# A helical minibinder against cytochrome b-c1 complex subunit 7

The target is cytochrome b-c1 complex subunit 7 from Bemisia tabaci: MSVAYGRAFGRAPKFSHSLRKWAWSISGFKEYGLYHDDALHVDPIVEKALTRIPEDVRNARNHRIIRATQLSLMQRILPKEEWTTFEDDQKNRYLWKAIHDVVKEIDEENHWDKKY

The starting binder has 75 residues: QSIFERIFKFMKEKGIENLEELFEYISDRVEEYLKHGHGHGDDEEEEEIKELARFAYYFSYDGEYRFLYYLKNNQ

The site has two main regions. The binder's second and third helices lie against a largely hydrophobic patch formed by target Phe15, Leu19, Trp22 and Ala23. Its fourth helix meets target Ile45, Ile99 and Val103, with the acidic Asp43 nearby. All structures and outcomes here are computed rather than measured, and real binding may differ.

Each candidate is made by mutating the parent sequence, the best binder so far, and is compared with it.

## The Trp22 patch and the fourth helix

There is reason to expect that mutating glutamate 31 to leucine and leucine 34 to tryptophan weakens binding. In the parent, Glu31 hydrogen-bonds to target Ser16, and Leu34 rests on target Leu19 and Trp22. The candidate cannot be placed reliably on the target. A bulky indole may crowd this patch, but the two mutations cannot be judged separately.

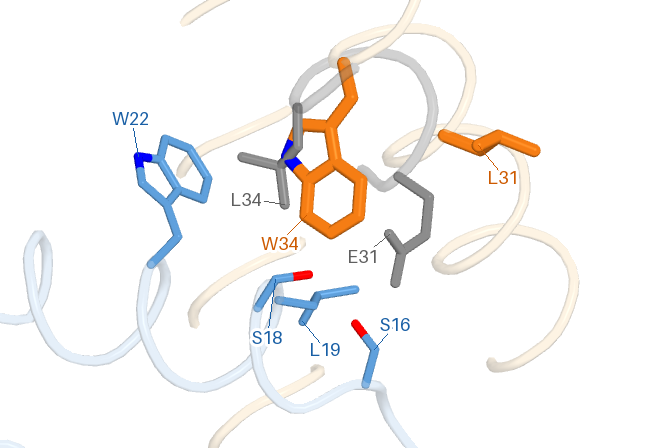
Leucine 34 to tryptophan and glutamate 31 to leucine, laid onto the parent's pose near target Ser16, Leu19 and Trp22, with old side chains gray, new ones orange and target residues blue. Only one of the repeated predictions is pictured each time, with dashes for its possible hydrogen bonds; only those that persist from model to model count as bonds in the text.

The arginine 66 to tyrosine variant is predicted to engage the target more strongly than the parent does. Arginine forms a salt bridge with target Asp43 and a hydrogen bond to the backbone of His41. Tyrosine gives these up, but hydrogen-bonds to Asp43 and keeps contact with target Ile45 and Ile99. A ring tipped with a hydroxyl probably suits this hydrophobic surface with its acidic edge. The candidate becomes the parent sequence.

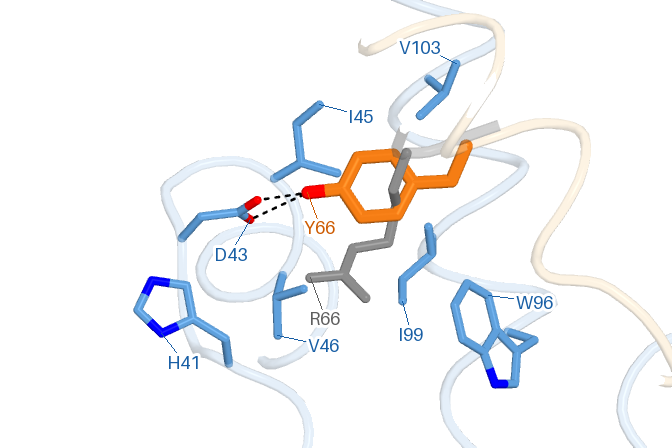
Arginine 66 to tyrosine, with target Asp43, Ile45 and Ile99.

Put simply, valine 30 to phenylalanine is expected to make the binder stick far less tightly. Valine sits against target Leu19 and Trp22, whereas the candidate has no dependable docking arrangement. The likely explanation is too little room for an aromatic ring.

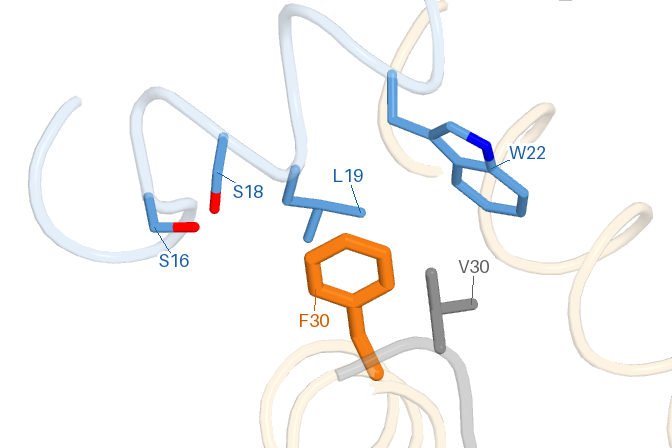
Valine 30 to phenylalanine, with target Leu19 and Trp22.

Serine 27 to aspartate, leucine 34 to methionine, arginine 54 to tyrosine and lysine 72 to leucine together give reason to expect much weaker binding. They alter Leu34's contact with target Leu19 and Trp22 and remove the charge that pairs Lys72 with target Asp107. Binder Ser27 and Arg54 only graze the target in the parent. With no reliable model of the new complex, the cause is unresolved.

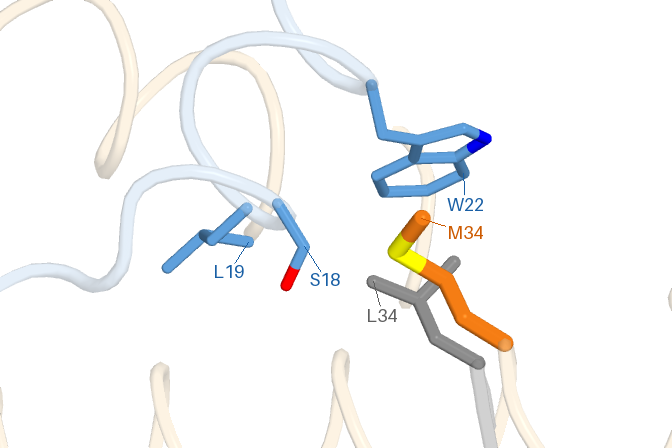
Leucine 34 to methionine, with target Leu19 and Trp22.

The variant combining glutamate 31 to isoleucine, arginine 54 to phenylalanine, tyrosine 58 to tryptophan and glycine 63 to isoleucine is predicted to engage the target far less strongly. In the parent, Tyr58 lies against target Leu40, and Gly63 makes no lasting contact. Added bulk could disturb either the interface or the binder's fold, but the candidate's position is too uncertain to tell.

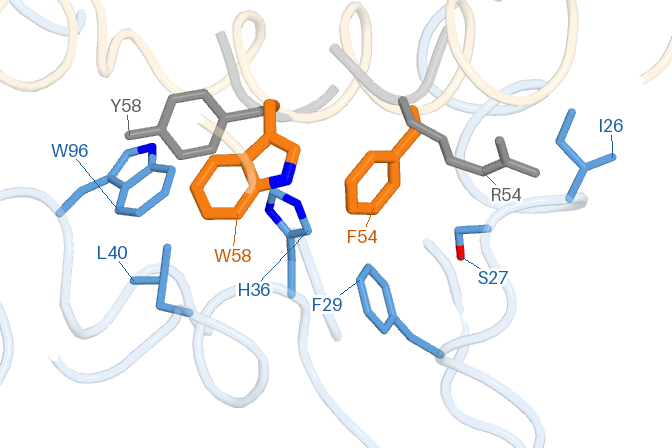
Tyrosine 58 to tryptophan and arginine 54 to phenylalanine, with target Ile26, Phe29, Leu40 and Trp96.

Tyrosine 65 to threonine with tyrosine 66 to phenylalanine is expected to loosen the binder's hold greatly. Binder Tyr65 covers target His100 and Val103, while Tyr66 supplies the hydroxyl that bonds to target Asp43. The candidate lacks the first ring and that hydroxyl, and no convincing complex emerges. Either loss could contribute, as could threonine's poor fit to a helix.

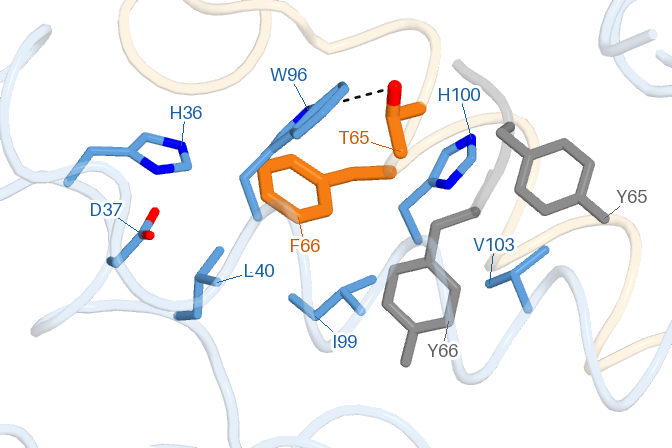
Tyrosine 66 to phenylalanine and tyrosine 65 to threonine, with target Trp96, Ile99, His100 and Val103.

## Around target Phe15 and Arg20

There is reason to expect that glutamate 31 to glycine makes binding neither stronger nor weaker. The hydrogen bond to target Ser16 and the contact with Leu19 both disappear, so they seem dispensable. Their loss alone is therefore unlikely to explain the earlier candidates mutated here. The parent retains glutamate.

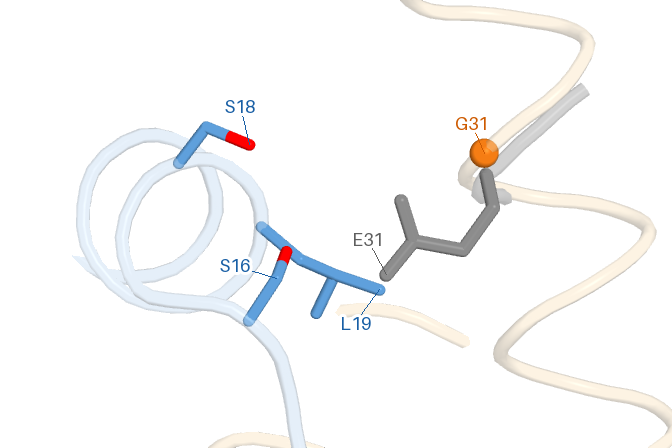
Glutamate 31 to glycine, with target Ser16 and Leu19.

The serine 60 to aspartate variant is predicted to engage the target about as strongly as the parent. Both residues hydrogen-bond to the backbone of target Lys14 and touch Arg20, and aspartate adds a salt bridge to Arg20 and contact with Phe15. The cost of stripping water from the new charge may cancel the gain. Serine stays.

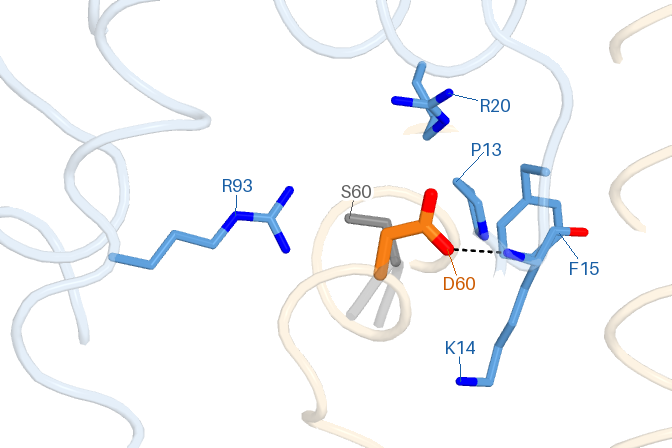
Serine 60 to aspartate, with target Lys14, Phe15 and Arg20.

In the prediction, phenylalanine 23 to methionine with alanine 53 to serine makes the binder stick far less tightly. Methionine keeps contact with target Phe15 but not Lys14. Serine hydrogen-bonds to target Trp22, against which alanine simply packs. The binder shifts, with its Tyr33 and Ile49 leaving target Trp22 and its Leu34 leaving target Leu19. A hydroxyl may be poorly suited to this hydrophobic patch, although the serine is not tested alone.

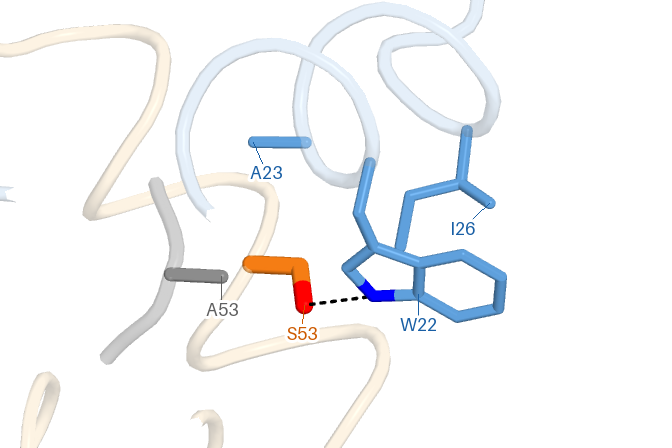
Alanine 53 to serine, with target Trp22, Ala23 and Ile26.

There is reason to expect stronger binding from glutamate 20 to aspartate, serine 27 to arginine, lysine 50 to arginine and alanine 56 to leucine. Where alanine touches only target Phe15, leucine also reaches Leu19, Arg20 and Ala23. Binder Arg27 and Arg50 hydrogen-bond to the backbone of target Lys14 and Ile26, respectively, while position 20 has no persistent contact. Better filling and the new bonds plausibly outweigh contacts lost by binder Val30, Glu31 and Tyr33, though no single mutation can be credited. All four enter the parent sequence.

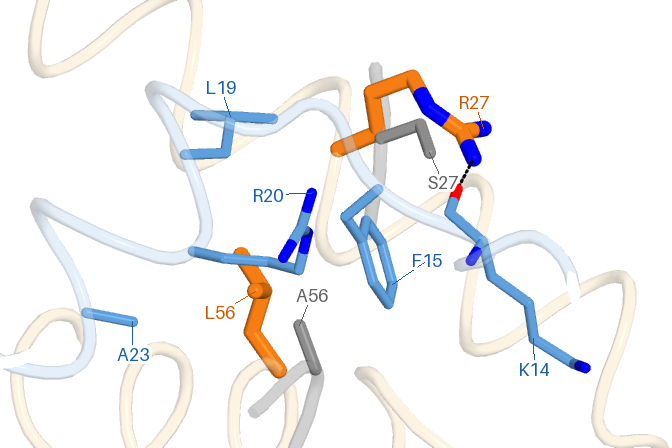
Alanine 56 to leucine and serine 27 to arginine, with target Lys14, Phe15, Leu19, Arg20 and Ala23.

The variant with phenylalanine 23 to lysine and tyrosine 61 to serine is predicted to engage the target more strongly than this parent. Lysine still lies against target Phe15. Serine gives up tyrosine's hydrogen bond to target Gln90 and only brushes His36, Arg93 and Trp96, while binder Tyr58 gains contact with target His36. Removing a ring may let neighbours settle, but the contacts do not clearly explain the gain. Both mutations are carried forward.

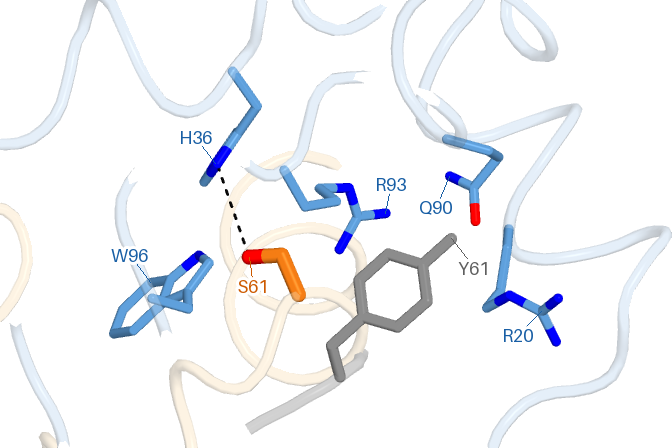
Tyrosine 61 to serine, with target His36, Gln90, Arg93 and Trp96.

## The target's N-terminal loop and the Ser27 region

Put simply, aspartate 20 to glutamine with arginine 54 to glutamine is expected to make the binder stick less tightly. Position 20 loses its faint contact with target Arg7, Arg11 and Ala12. In this parent, Arg54 hydrogen-bonds to the backbone of target Ser27, which the shorter glutamine scarcely reaches. Binder Arg50 also loses its bond to target Ile26, and binder Glu64 its salt bridge to target Arg11. These combined polar losses may account for the decline.

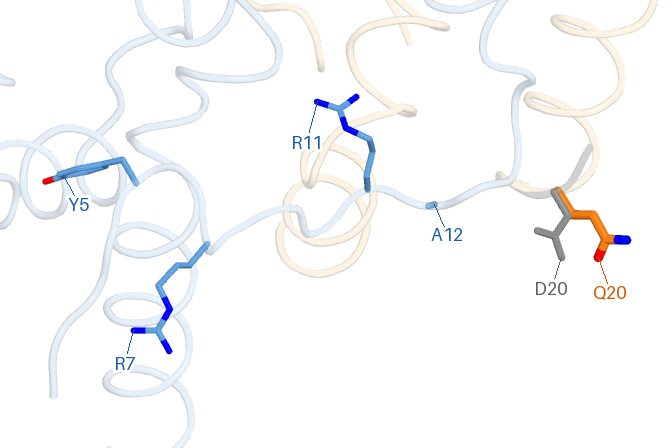
Aspartate 20 to glutamine, with target Arg7, Arg11 and Ala12.

There is reason to expect that glutamate 24 to aspartate leaves binding about unchanged. Glutamate only skims target Ala12, whereas aspartate forms a salt bridge with target Lys14. Meanwhile, binder Glu64 loses its pairing with target Arg11, so one ion pair may simply replace another. The mutation is not kept.

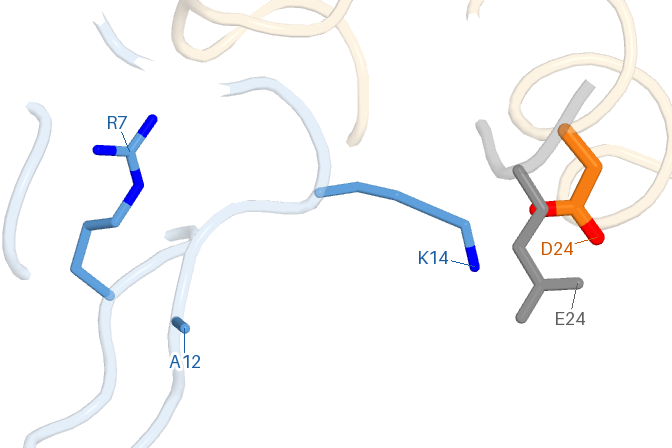
Glutamate 24 to aspartate, with target Ala12 and Lys14.

The variant carrying aspartate 20 to valine, glutamate 21 to tyrosine, arginine 54 to tyrosine and serine 61 to leucine is predicted to engage the target less strongly. Valine packs against target Ala8, Arg11 and Ala12, and leucine against target His36, Arg93 and Trp96, while binder Tyr21 finds no steady partner. Binder Tyr54 meets target Phe29, but the backbone bond to target Ser27 is gone, as is the salt bridge to target Arg11. The extra packing apparently does not compensate.

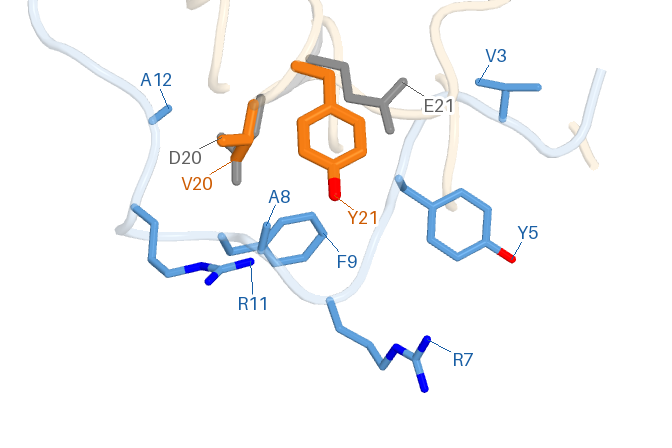
Aspartate 20 to valine and glutamate 21 to tyrosine, with target Arg7, Ala8, Arg11 and Ala12.

## The fourth helix along target Val103 and Asp107

Glutamate 24 to isoleucine, phenylalanine 59 to tyrosine, tyrosine 65 to valine and tyrosine 69 to isoleucine are together expected to make the binder stick far less tightly. In the parent, Glu24 and Phe59 hardly meet the target, but Tyr65 and Tyr69 together cover target Ile45, His100 and Val103. The candidate yields no trustworthy complex. Replacing both rings with beta-branched residues might cost packing and helix stability, though this is not isolated.

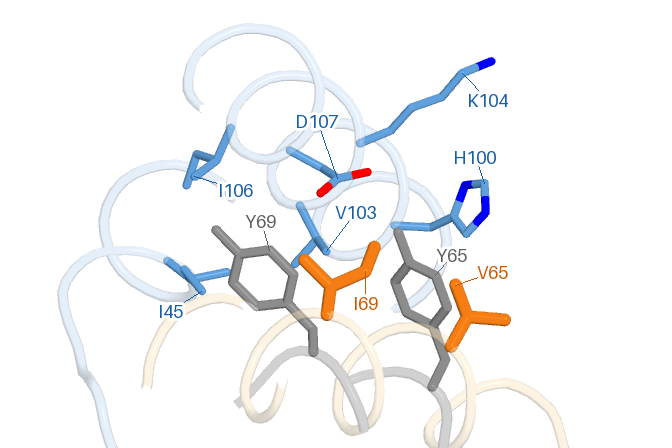
Tyrosine 69 to isoleucine and tyrosine 65 to valine, with target Ile45, His100 and Val103.

There is reason to expect that valine 30 to isoleucine with tyrosine 65 to glycine makes binding neither stronger nor weaker. Isoleucine preserves the contact with target Trp22, which suggests room for a modest enlargement. Glycine abandons target His100 and Val103 and only grazes Tyr5. Unless the two effects cancel, binder Tyr65 is not essential, and losing its ring does not by itself explain the earlier declines. Neither mutation is kept.

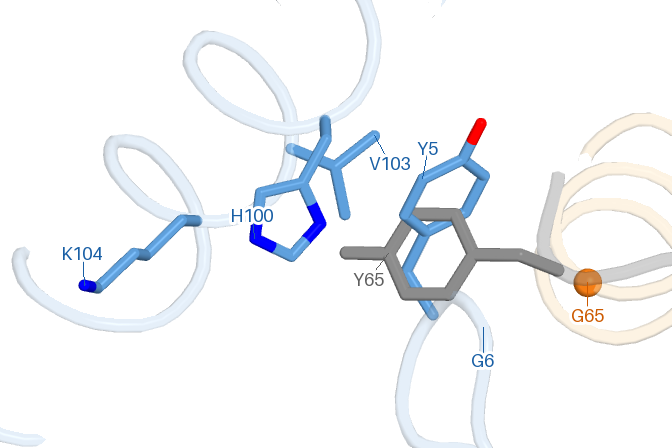
Tyrosine 65 to glycine, with target Tyr5, His100 and Val103.

The lysine 72 to arginine variant is predicted to engage the target about as strongly as the parent. Arginine forms a salt bridge with target Asp107, which lysine now only brushes, but binder Glu64 loses its bridge to target Arg11. Again, exchanging ion pairs seems to bring little, and lysine remains.

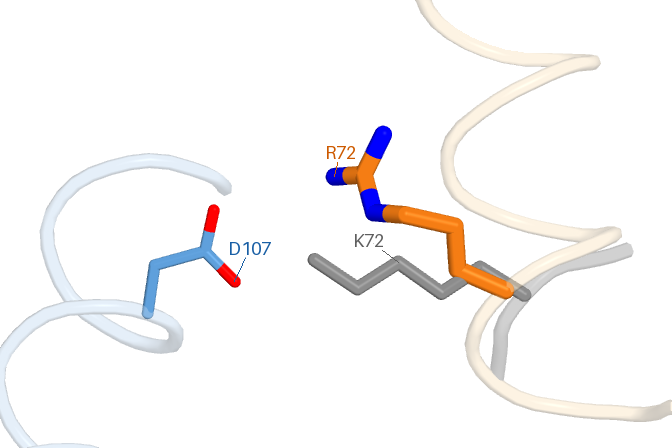
Lysine 72 to arginine, with target Asp107.

## The interface as a whole

The best design is the standing parent sequence: QSIFERIFKFMKEKGIENLDELKEYIRDRVEEYLKHGHGHGDDEEEEEIRELARFLYYFSSDGEYYFLYYLKNNQ

It differs from the start at binder Asp20, Lys23, Arg27, Arg50, Leu56, Ser61 and Tyr66. It is predicted to bind far more strongly than the starting design, and its interface is modelled with confidence.

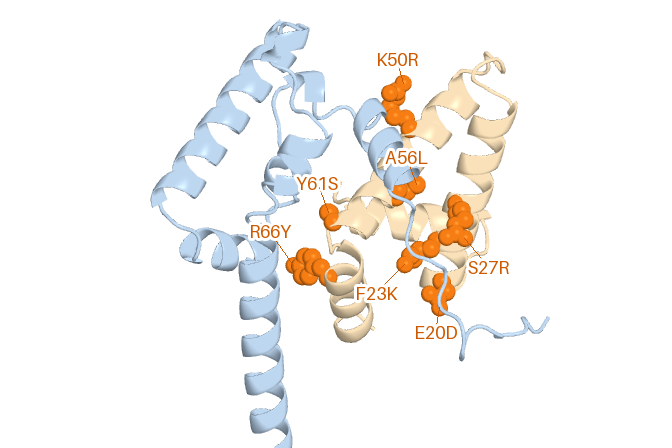
The whole final complex, with the target pale blue, the binder pale orange and side chains that differ from the start as orange spheres.

The predictions favor a close hydrophobic fit over target Phe15, Leu19, Trp22 and Ala23, with valine or isoleucine at binder position 30, leucine at 34 and 56, and alanine at 53. Beside this patch, they favor arginines at binder positions 50 and 54, which reach the backbone of target Ile26 and Ser27, and a small residue at 61. Most of these preferences come from combined mutations and are tentative. Binder Tyr57, never mutated, makes broad contacts and hydrogen-bonds to target Asp89 and Gln90.

The clearest single preference is tyrosine at binder position 66, with its ring on target Ile45 and Ile99 and its hydroxyl at Asp43. Binder positions 31 and 65 appear tolerant of glycine, and new salt bridges from 24, 60 or 72 bring no predicted gain. The predictions argue against phenylalanine at binder position 30 and, less certainly, against a polar residue at 53, replacing Leu34 or Arg54, or removing the hydroxyl of Tyr66.